The target, a DUF1844 domain-containing protein from Acidobacteriota (possibly just one domain of it), had this sequence: MFDRQQAESAGPTPASTATSESPSNSASRAGSAEAPTFIGFVAGLVHSAATYLGLAPNPASGKTEVDLKAAQQMIEILSMLERKTKGNLTPEEERFLQNSLTDLRLTYVRVATSQR

The starting design was a 72-residue minibinder: SKKEALLAKFKSNFKFYKYLIKRIKDDESRKLLKKGLRENYRNYLAILRSEGFEDAIEEIEEEYEEVMAAAS

Here is the predicted structure of the unmutated complex.
Amino acid sequence: MFDRQQAESAGPTPASTATSESPSNSASRAGSAEAPTFIGFVAGLVHSAATYLGLAPNPASGKTEVDLKAAQQMIEILSMLERKTKGNLTPEEERFLQNSLTDLRLTYVRVATSQR
Amino acid sequence: SKKEALLAKFKSNFKFYKYLIKRIKDDESRKLLKKGLRENYRNYLAILRSEGFEDAIEEIEEEYEEVMAAAS
């Protein structure tokens, strides 16, 4: 179990990090995220941001709603992590964080302009 | 079990917040982290209530308070 974390690998299916992490922000990762990892933490923030952008139902309310302020807050945390961790991430971690931020920022603009 | 999996994920998230808050020194970044932590905490409580796992709320509340104490 602990063996997978960092890189996360122990449970039967934190199978591929990308696959098992997609729906994980609802706080129900594929049932085996016992040890914290950077990718796991970032994936949680990404899912929260996606939820606030209306891409998934809010697990607390069951409703799909847009909250641009909350989405921006999650994106700001991720941006801060990118700055603080520069030069200190594995290639996999760096790629995941950078791609996630690019996607979230583009989605934020798309959603914000459609809210007019 | 579903309850145990949720609690493990929530606690893992809180532990990582604690790690970050202890290492990051600037006020703006620490303020952002505390806001994110509080948002997660509120969501976790709502999830526990909606699932009927209200007996787990005190355990999550204790973990949250521990992280907030480390943040001060």

The site lay mostly on the target's helices. The binder's first helix covered a hydrophobic patch around target F38, F41 and L81, and the loop after it met target M80 and K84. Its second helix ran past target E76, M74 and Y52 to a loop bearing P59 and A60. All structures and binding effects described here were predicted by computation, and none was measured.

The first trial, K9→D, reversed the charge of a first-helix lysine that only grazed target A33. The swap was expected to reduce affinity. The aspartate found no steady partner and the binder shifted, its N13 leaving target F41 as its L32 reached target I77. So faint an original contact did not explain the result.

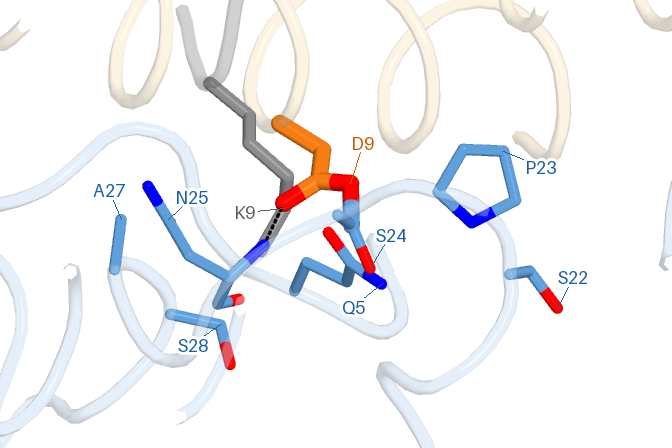
K9→D, with the old side chain in gray, the new one in orange and target residues, including Q5, P23 and S24, in blue. Dashes in these pictures mark polar contacts in a single prediction; some don't hold up in repeat predictions, and the text doesn't count them.

Y17→R replaced a first-helix tyrosine that rested against target F41. Predicted affinity fell sharply. The variant could not be placed on the target with confidence, perhaps because a flexible, charged side chain made a poor partner for a phenyl ring.

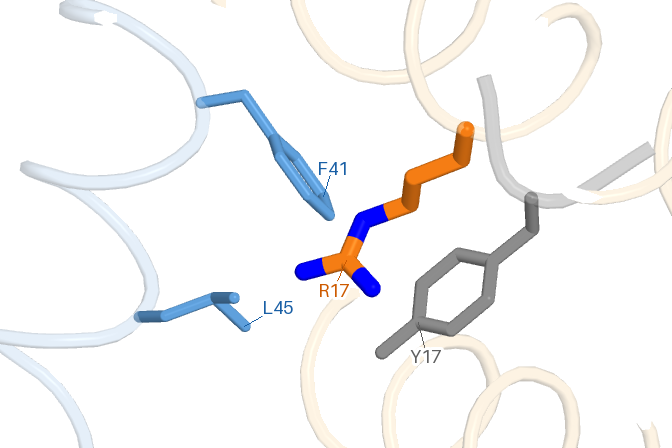
Y17→R beside target F41 and L45.

E39→M/I47→T changed the second helix, where the glutamate hydrogen-bonded to target Y52 and lay against Y52 and M74, and the isoleucine touched target P59. The pair was expected to enhance affinity greatly, and it became the best design so far. In a shifted pose, M39 nestled among target Y52, A70, Q73 and M74, while T47 only brushed P59. Methionine probably suited this largely nonpolar surface because it had no charge to bury, though neither swap was tested alone.

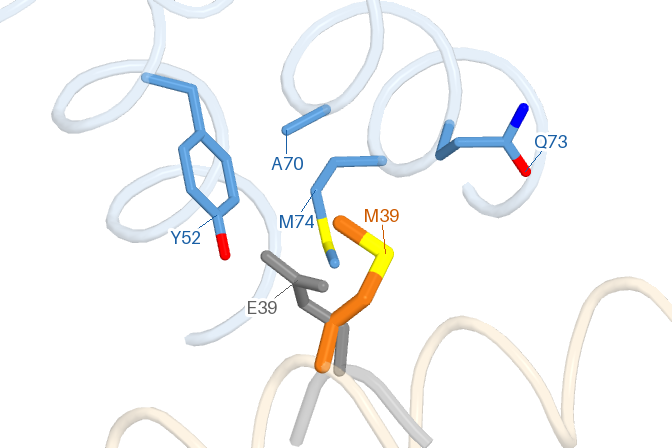
E39→M among target Y52, A70, Q73 and M74.

Built on that design, R23→T/N43→I replaced two hydrogen-bonding residues: a first-helix arginine paired with target Q6 and a second-helix asparagine paired with target Y52. Expected affinity stayed about the same, and the swaps were not kept. T23 had no lasting contact, I43 skimmed target Y52 and P59, and binder A46 gained contact with P59. Either the two bonds contributed little or the new packing offset their loss.

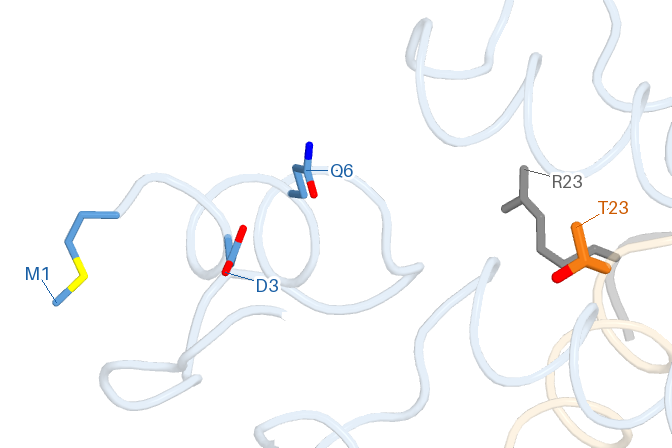
R23→T near target M1, D3 and Q6.

In D26→Y/T47→S, the loop aspartate had formed a salt bridge with target K84, and the threonine had lightly touched target P59. This trial was expected to reduce affinity substantially. No reliable bound arrangement emerged. Losing the charge pair was a plausible cause, although the serine could have contributed.

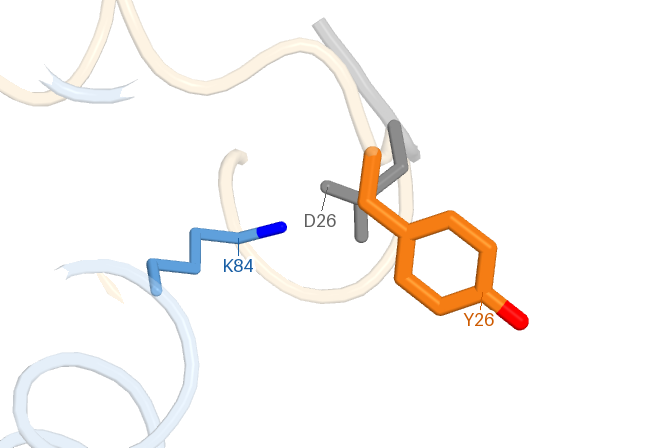
D26→Y and target K84, with the variant laid onto the earlier design's pose.

D26→N/T47→D revisited the same partners of target K84 and P59. Again the prediction was a large drop in affinity, with the binder's placement uncertain. Asparagine kept roughly the shape of aspartate without its charge, which again suggested that the salt bridge mattered, but an acid near target P59 may have carried its own cost.

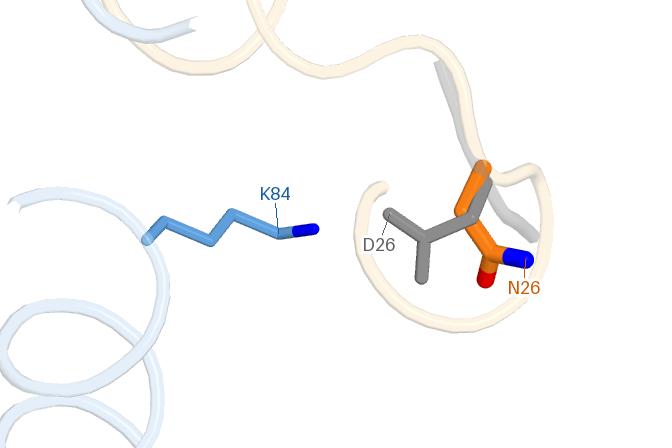
D26→N beside target K84, with the variant superimposed on the earlier design's pose.

L33→Y/K35→Y put two tyrosines into the second helix, where the leucine had leaned on target M80 and the lysine on target Q73. Together they were expected to reduce affinity steeply. There was no trustworthy pose to inspect, but one or both rings may have been too bulky for the space between the helices.

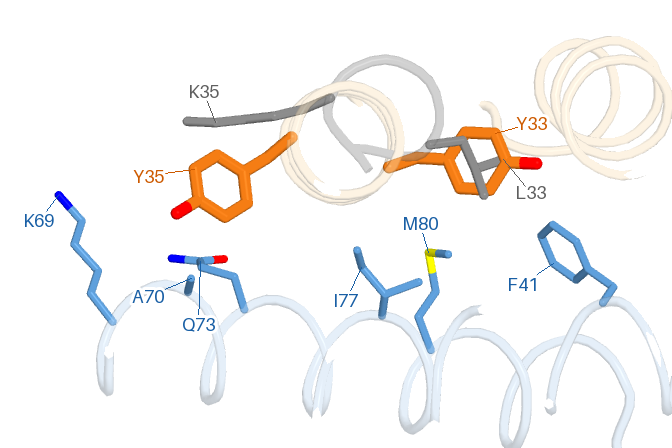
L33→Y/K35→Y with target residues including Q73, I77 and M80.

Next came Y19→F/I24→F. The first-helix tyrosine lay against target F2, Q6 and A7 and hydrogen-bonded to the A7 backbone, while the loop isoleucine touched target M1, M80 and K84. Modelled affinity hardly moved, so the best design so far stood. The pose shifted, with F19 just reaching target P23 and F24 resting on target M80, L81 and K84. Both swaps may have been tolerated, or their effects may have cancelled.

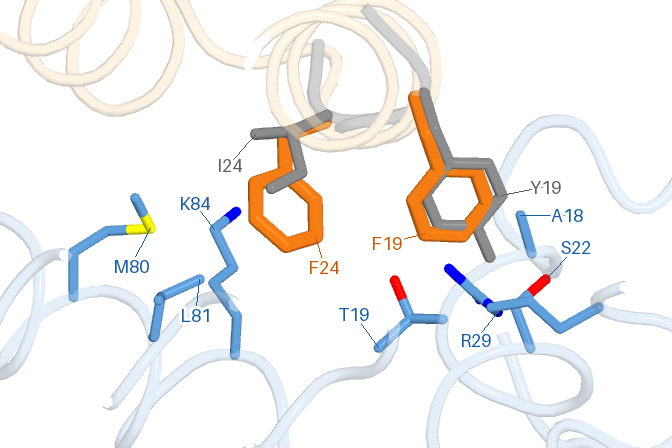
Y19→F/I24→F with target residues including S22, M80, L81 and K84, the old binder laid onto the new pose.

S12→E/L20→Y altered two first-helix residues, a serine at the fringe of target A35 and P36 and a leucine set among target F2, F41 and L81. A large loss of affinity was expected. The binder moved, E12 met target P36, and Y20 kept F41 and L81 but lost F2. The larger, more polar tyrosine may have fitted this hydrophobic spot poorly, though the added charge could also have been responsible.

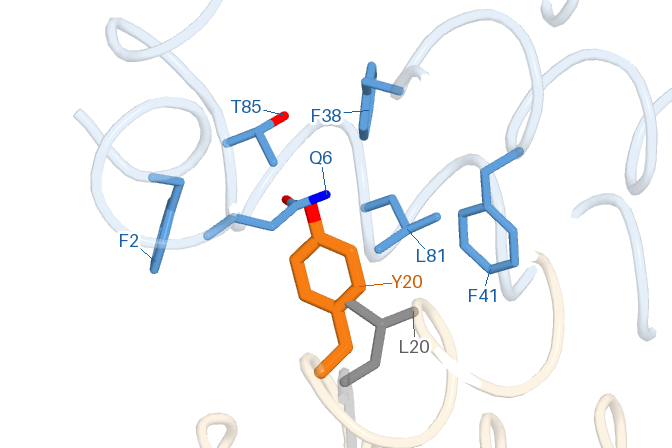
L20→Y amid target residues including F2, F38, F41 and L81.

F16→V/Y17→L exchanged neighboring aromatic residues for aliphatic ones. The phenylalanine had spanned target P36, T37, F38 and F41, and the tyrosine had shared F41. The swaps were expected to reduce affinity markedly. V16 reached only P36 and F41, L17 stayed on F41, and the pose changed, with binder I24 losing target M80. The smaller side chains probably covered the aromatic patch less well.

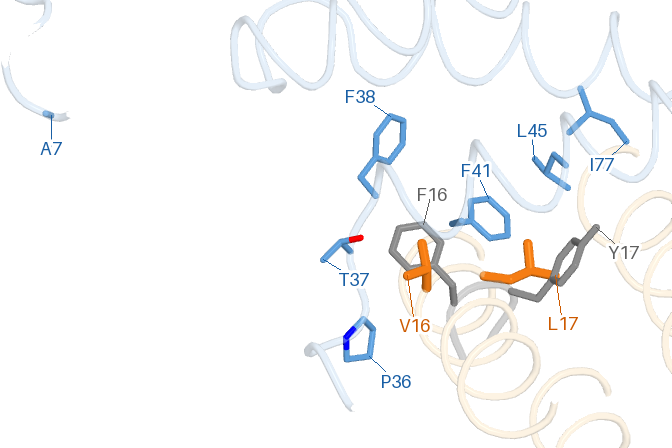
F16→V/Y17→L facing target residues including P36, T37, F38 and F41.

Y19→F was then tried alone, removing the hydroxyl from the ring that sat against target F2, Q6 and A7. Affinity was expected to remain essentially unchanged, and the tyrosine was retained. F19 lost the hydrogen bond to the A7 backbone and kept only a glancing contact with Q6, suggesting that this hold on the target's N-terminal stretch was worth little.

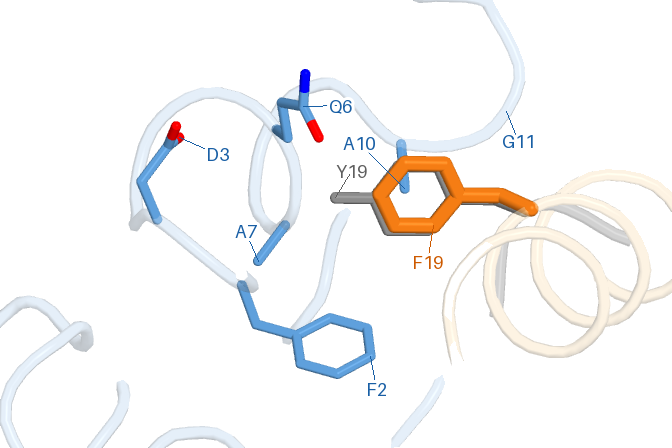
Y19→F near target residues including F2, Q6 and A7.

F16→I changed only the residue spanning target P36, T37, F38 and F41. That swap was expected to reduce affinity greatly. Like valine, isoleucine held P36 and F41 but missed T37 and F38, while elsewhere binder A46 picked up target P59. A branched hydrophobic side chain apparently could not match the reach and flat face of the ring.

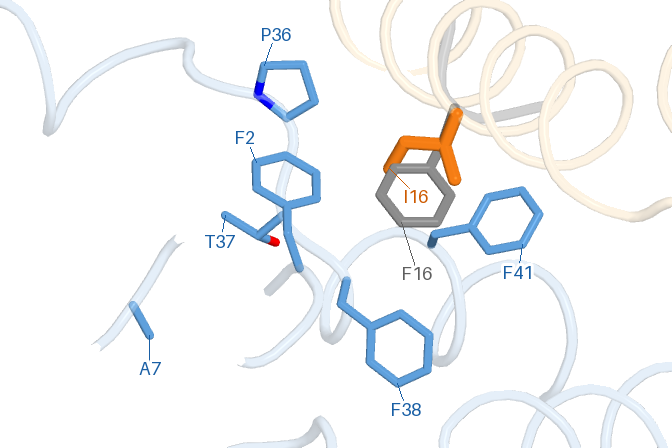
F16→I against target residues including P36, T37, F38 and F41.

Y17→M/M39→T involved both helices: the tyrosine on target F41 and the methionine among target Y52, A70, Q73 and M74. Computed affinity dropped far below that of the best design so far. M17 left F41 and merely grazed target L45 and I77, while T39 kept Y52 and A70, hydrogen-bonded to Q73 and lost M74. As the pose shifted, the hydrogen bond to target Y52 passed from binder N43 to N40. New polar contacts seemingly could not replace the lost packing, but the two swaps could not be judged separately.

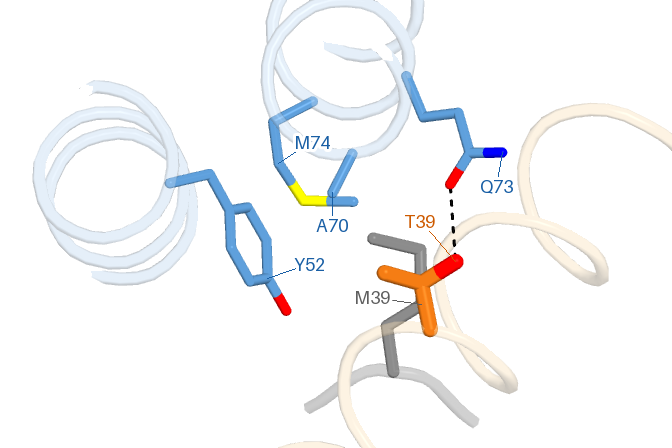
M39→T with target Y52, A70, Q73 and M74.

N43→M replaced the second-helix asparagine that hydrogen-bonded to target Y52. It was expected to enhance affinity, and it joined M39 and T47 in the best design so far. The methionine stretched across target S48, T51, Y52 and P59, and binder A46 and T47 both settled against P59. Isoleucine had scarcely reached this surface in the earlier paired trial, so length and flexibility probably mattered as well as nonpolar character.

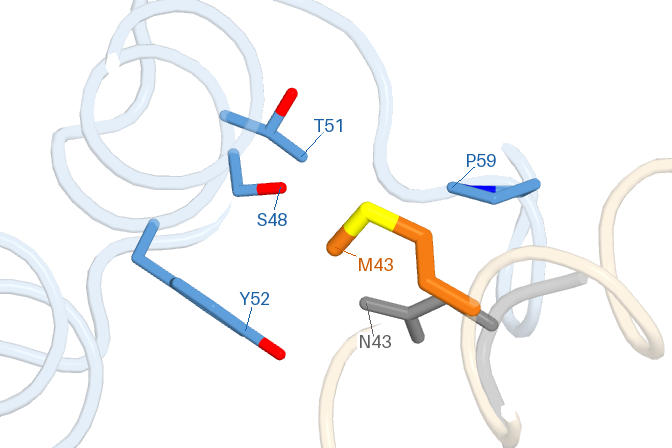
N43→M with target S48, T51, Y52 and P59.

L32→N/A46→L acted toward opposite ends of the second helix, where the leucine met target E76 and I77 and the alanine met target P59 and A60. The combination was expected to reduce affinity severely. N32 made only faint contacts, L46 kept A60 alone, and binder M43 lost target T51, although binder S50 gained a hydrogen bond to the P59 backbone. Lost hydrophobic cover at 32, crowding at 46, or both could have been the cause.

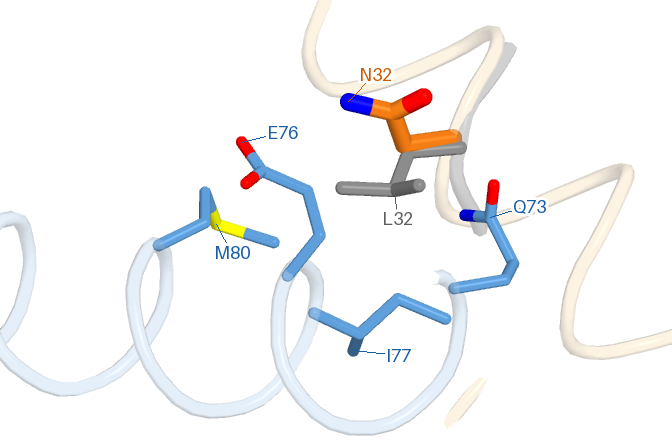
L32→N near target Q73, E76, I77 and M80.

G36→A added a methyl group to a second-helix glycine in light contact with target M74 and I77. Predicted affinity declined. A36 pressed against I77, but binder F16 lost target P36 and binder T47 lost target P59. Even this small addition may have propped the helices apart, trading distant contacts for a local one.

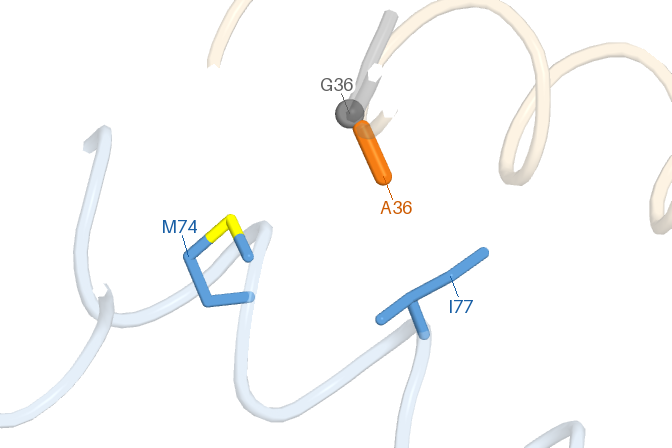
G36→A opposite target M74 and I77.

Y17→E put an acid in place of the ring that rested on target F41. The expected effect was a large reduction in affinity. E17 still touched F41 and binder L32 gained target M80, but binder T47 slipped off target P59. As with arginine, a charged chain seemed a poor substitute for an aromatic surface.

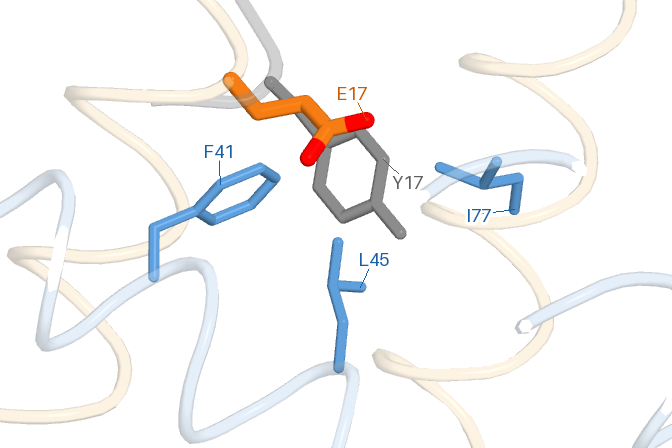
Y17→E near target F41, L45 and I77.

Y17→L, this time alone, gave the same partner of target F41 a nonpolar, branched side chain. It too was expected to reduce affinity sharply. L17 remained against F41, and binder T47 again lost target P59. The contacts hardly explained so large an effect, but the swaps at 17 together suggested that the tyrosine's size or aromatic ring mattered more than hydrophobicity alone.

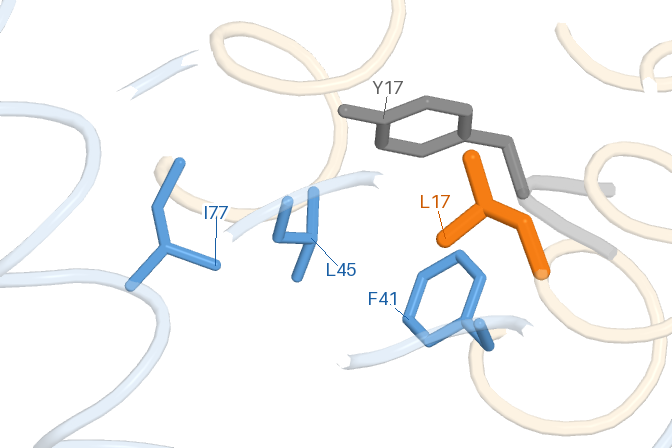
Y17→L near target F41, L45 and I77.

The best design overall carried E39→M/N43→M/I47→T. Its interface was predicted with confidence, and the three swaps together were expected to enhance affinity greatly over the start. Its sequence was: SKKEALLAKFKSNFKFYKYLIKRIKDDESRKLLKKGLRMNYRMYLATLRSEGFEDAIEEIEEEYEEVMAAAS

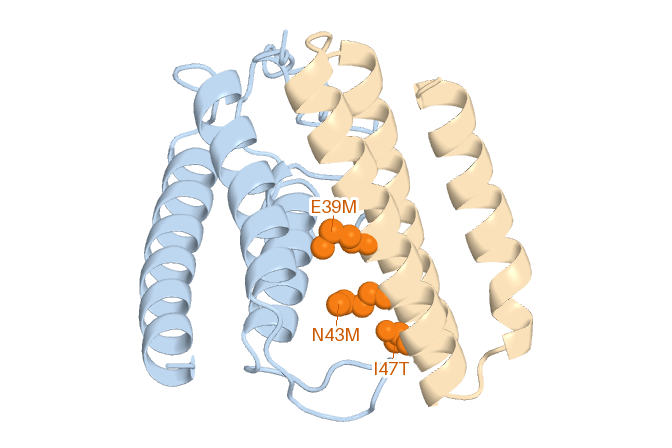
The whole final complex, with the target in pale blue, the binder in pale orange and the side chains that differ from the start as orange spheres.

Against this target, the predictions favored a binder that covered two largely nonpolar patches. On the first helix, that meant aromatic F16 and Y17 against target F41, with F16 extending to target P36, T37 and F38, and L20 alongside on target F41 and L81. On the second, it meant long, flexible, nonpolar side chains on either side of target Y52: M43 toward target S48, T51 and P59 and, on the evidence of paired swaps, M39 toward target A70, Q73 and M74. Between the patches, the predictions favored glycine at 36. Less directly, they supported leucines at 32 and 33 against target I77 and M80, a negative charge at 26 for target K84, and a small residue at 46 by the target's P59 loop.

The predictions argued most clearly against branched aliphatic residues at binder positions 16 and 17, either charge at 17, aspartate at 9 and added bulk at 36. Tyrosines at 20, 33 and 35 were suspect, though seen only in paired swaps. Hydrogen bonds from binder positions 19, 23 and 43 looked dispensable, and at 43 the predictions preferred broad packing to the bond it replaced.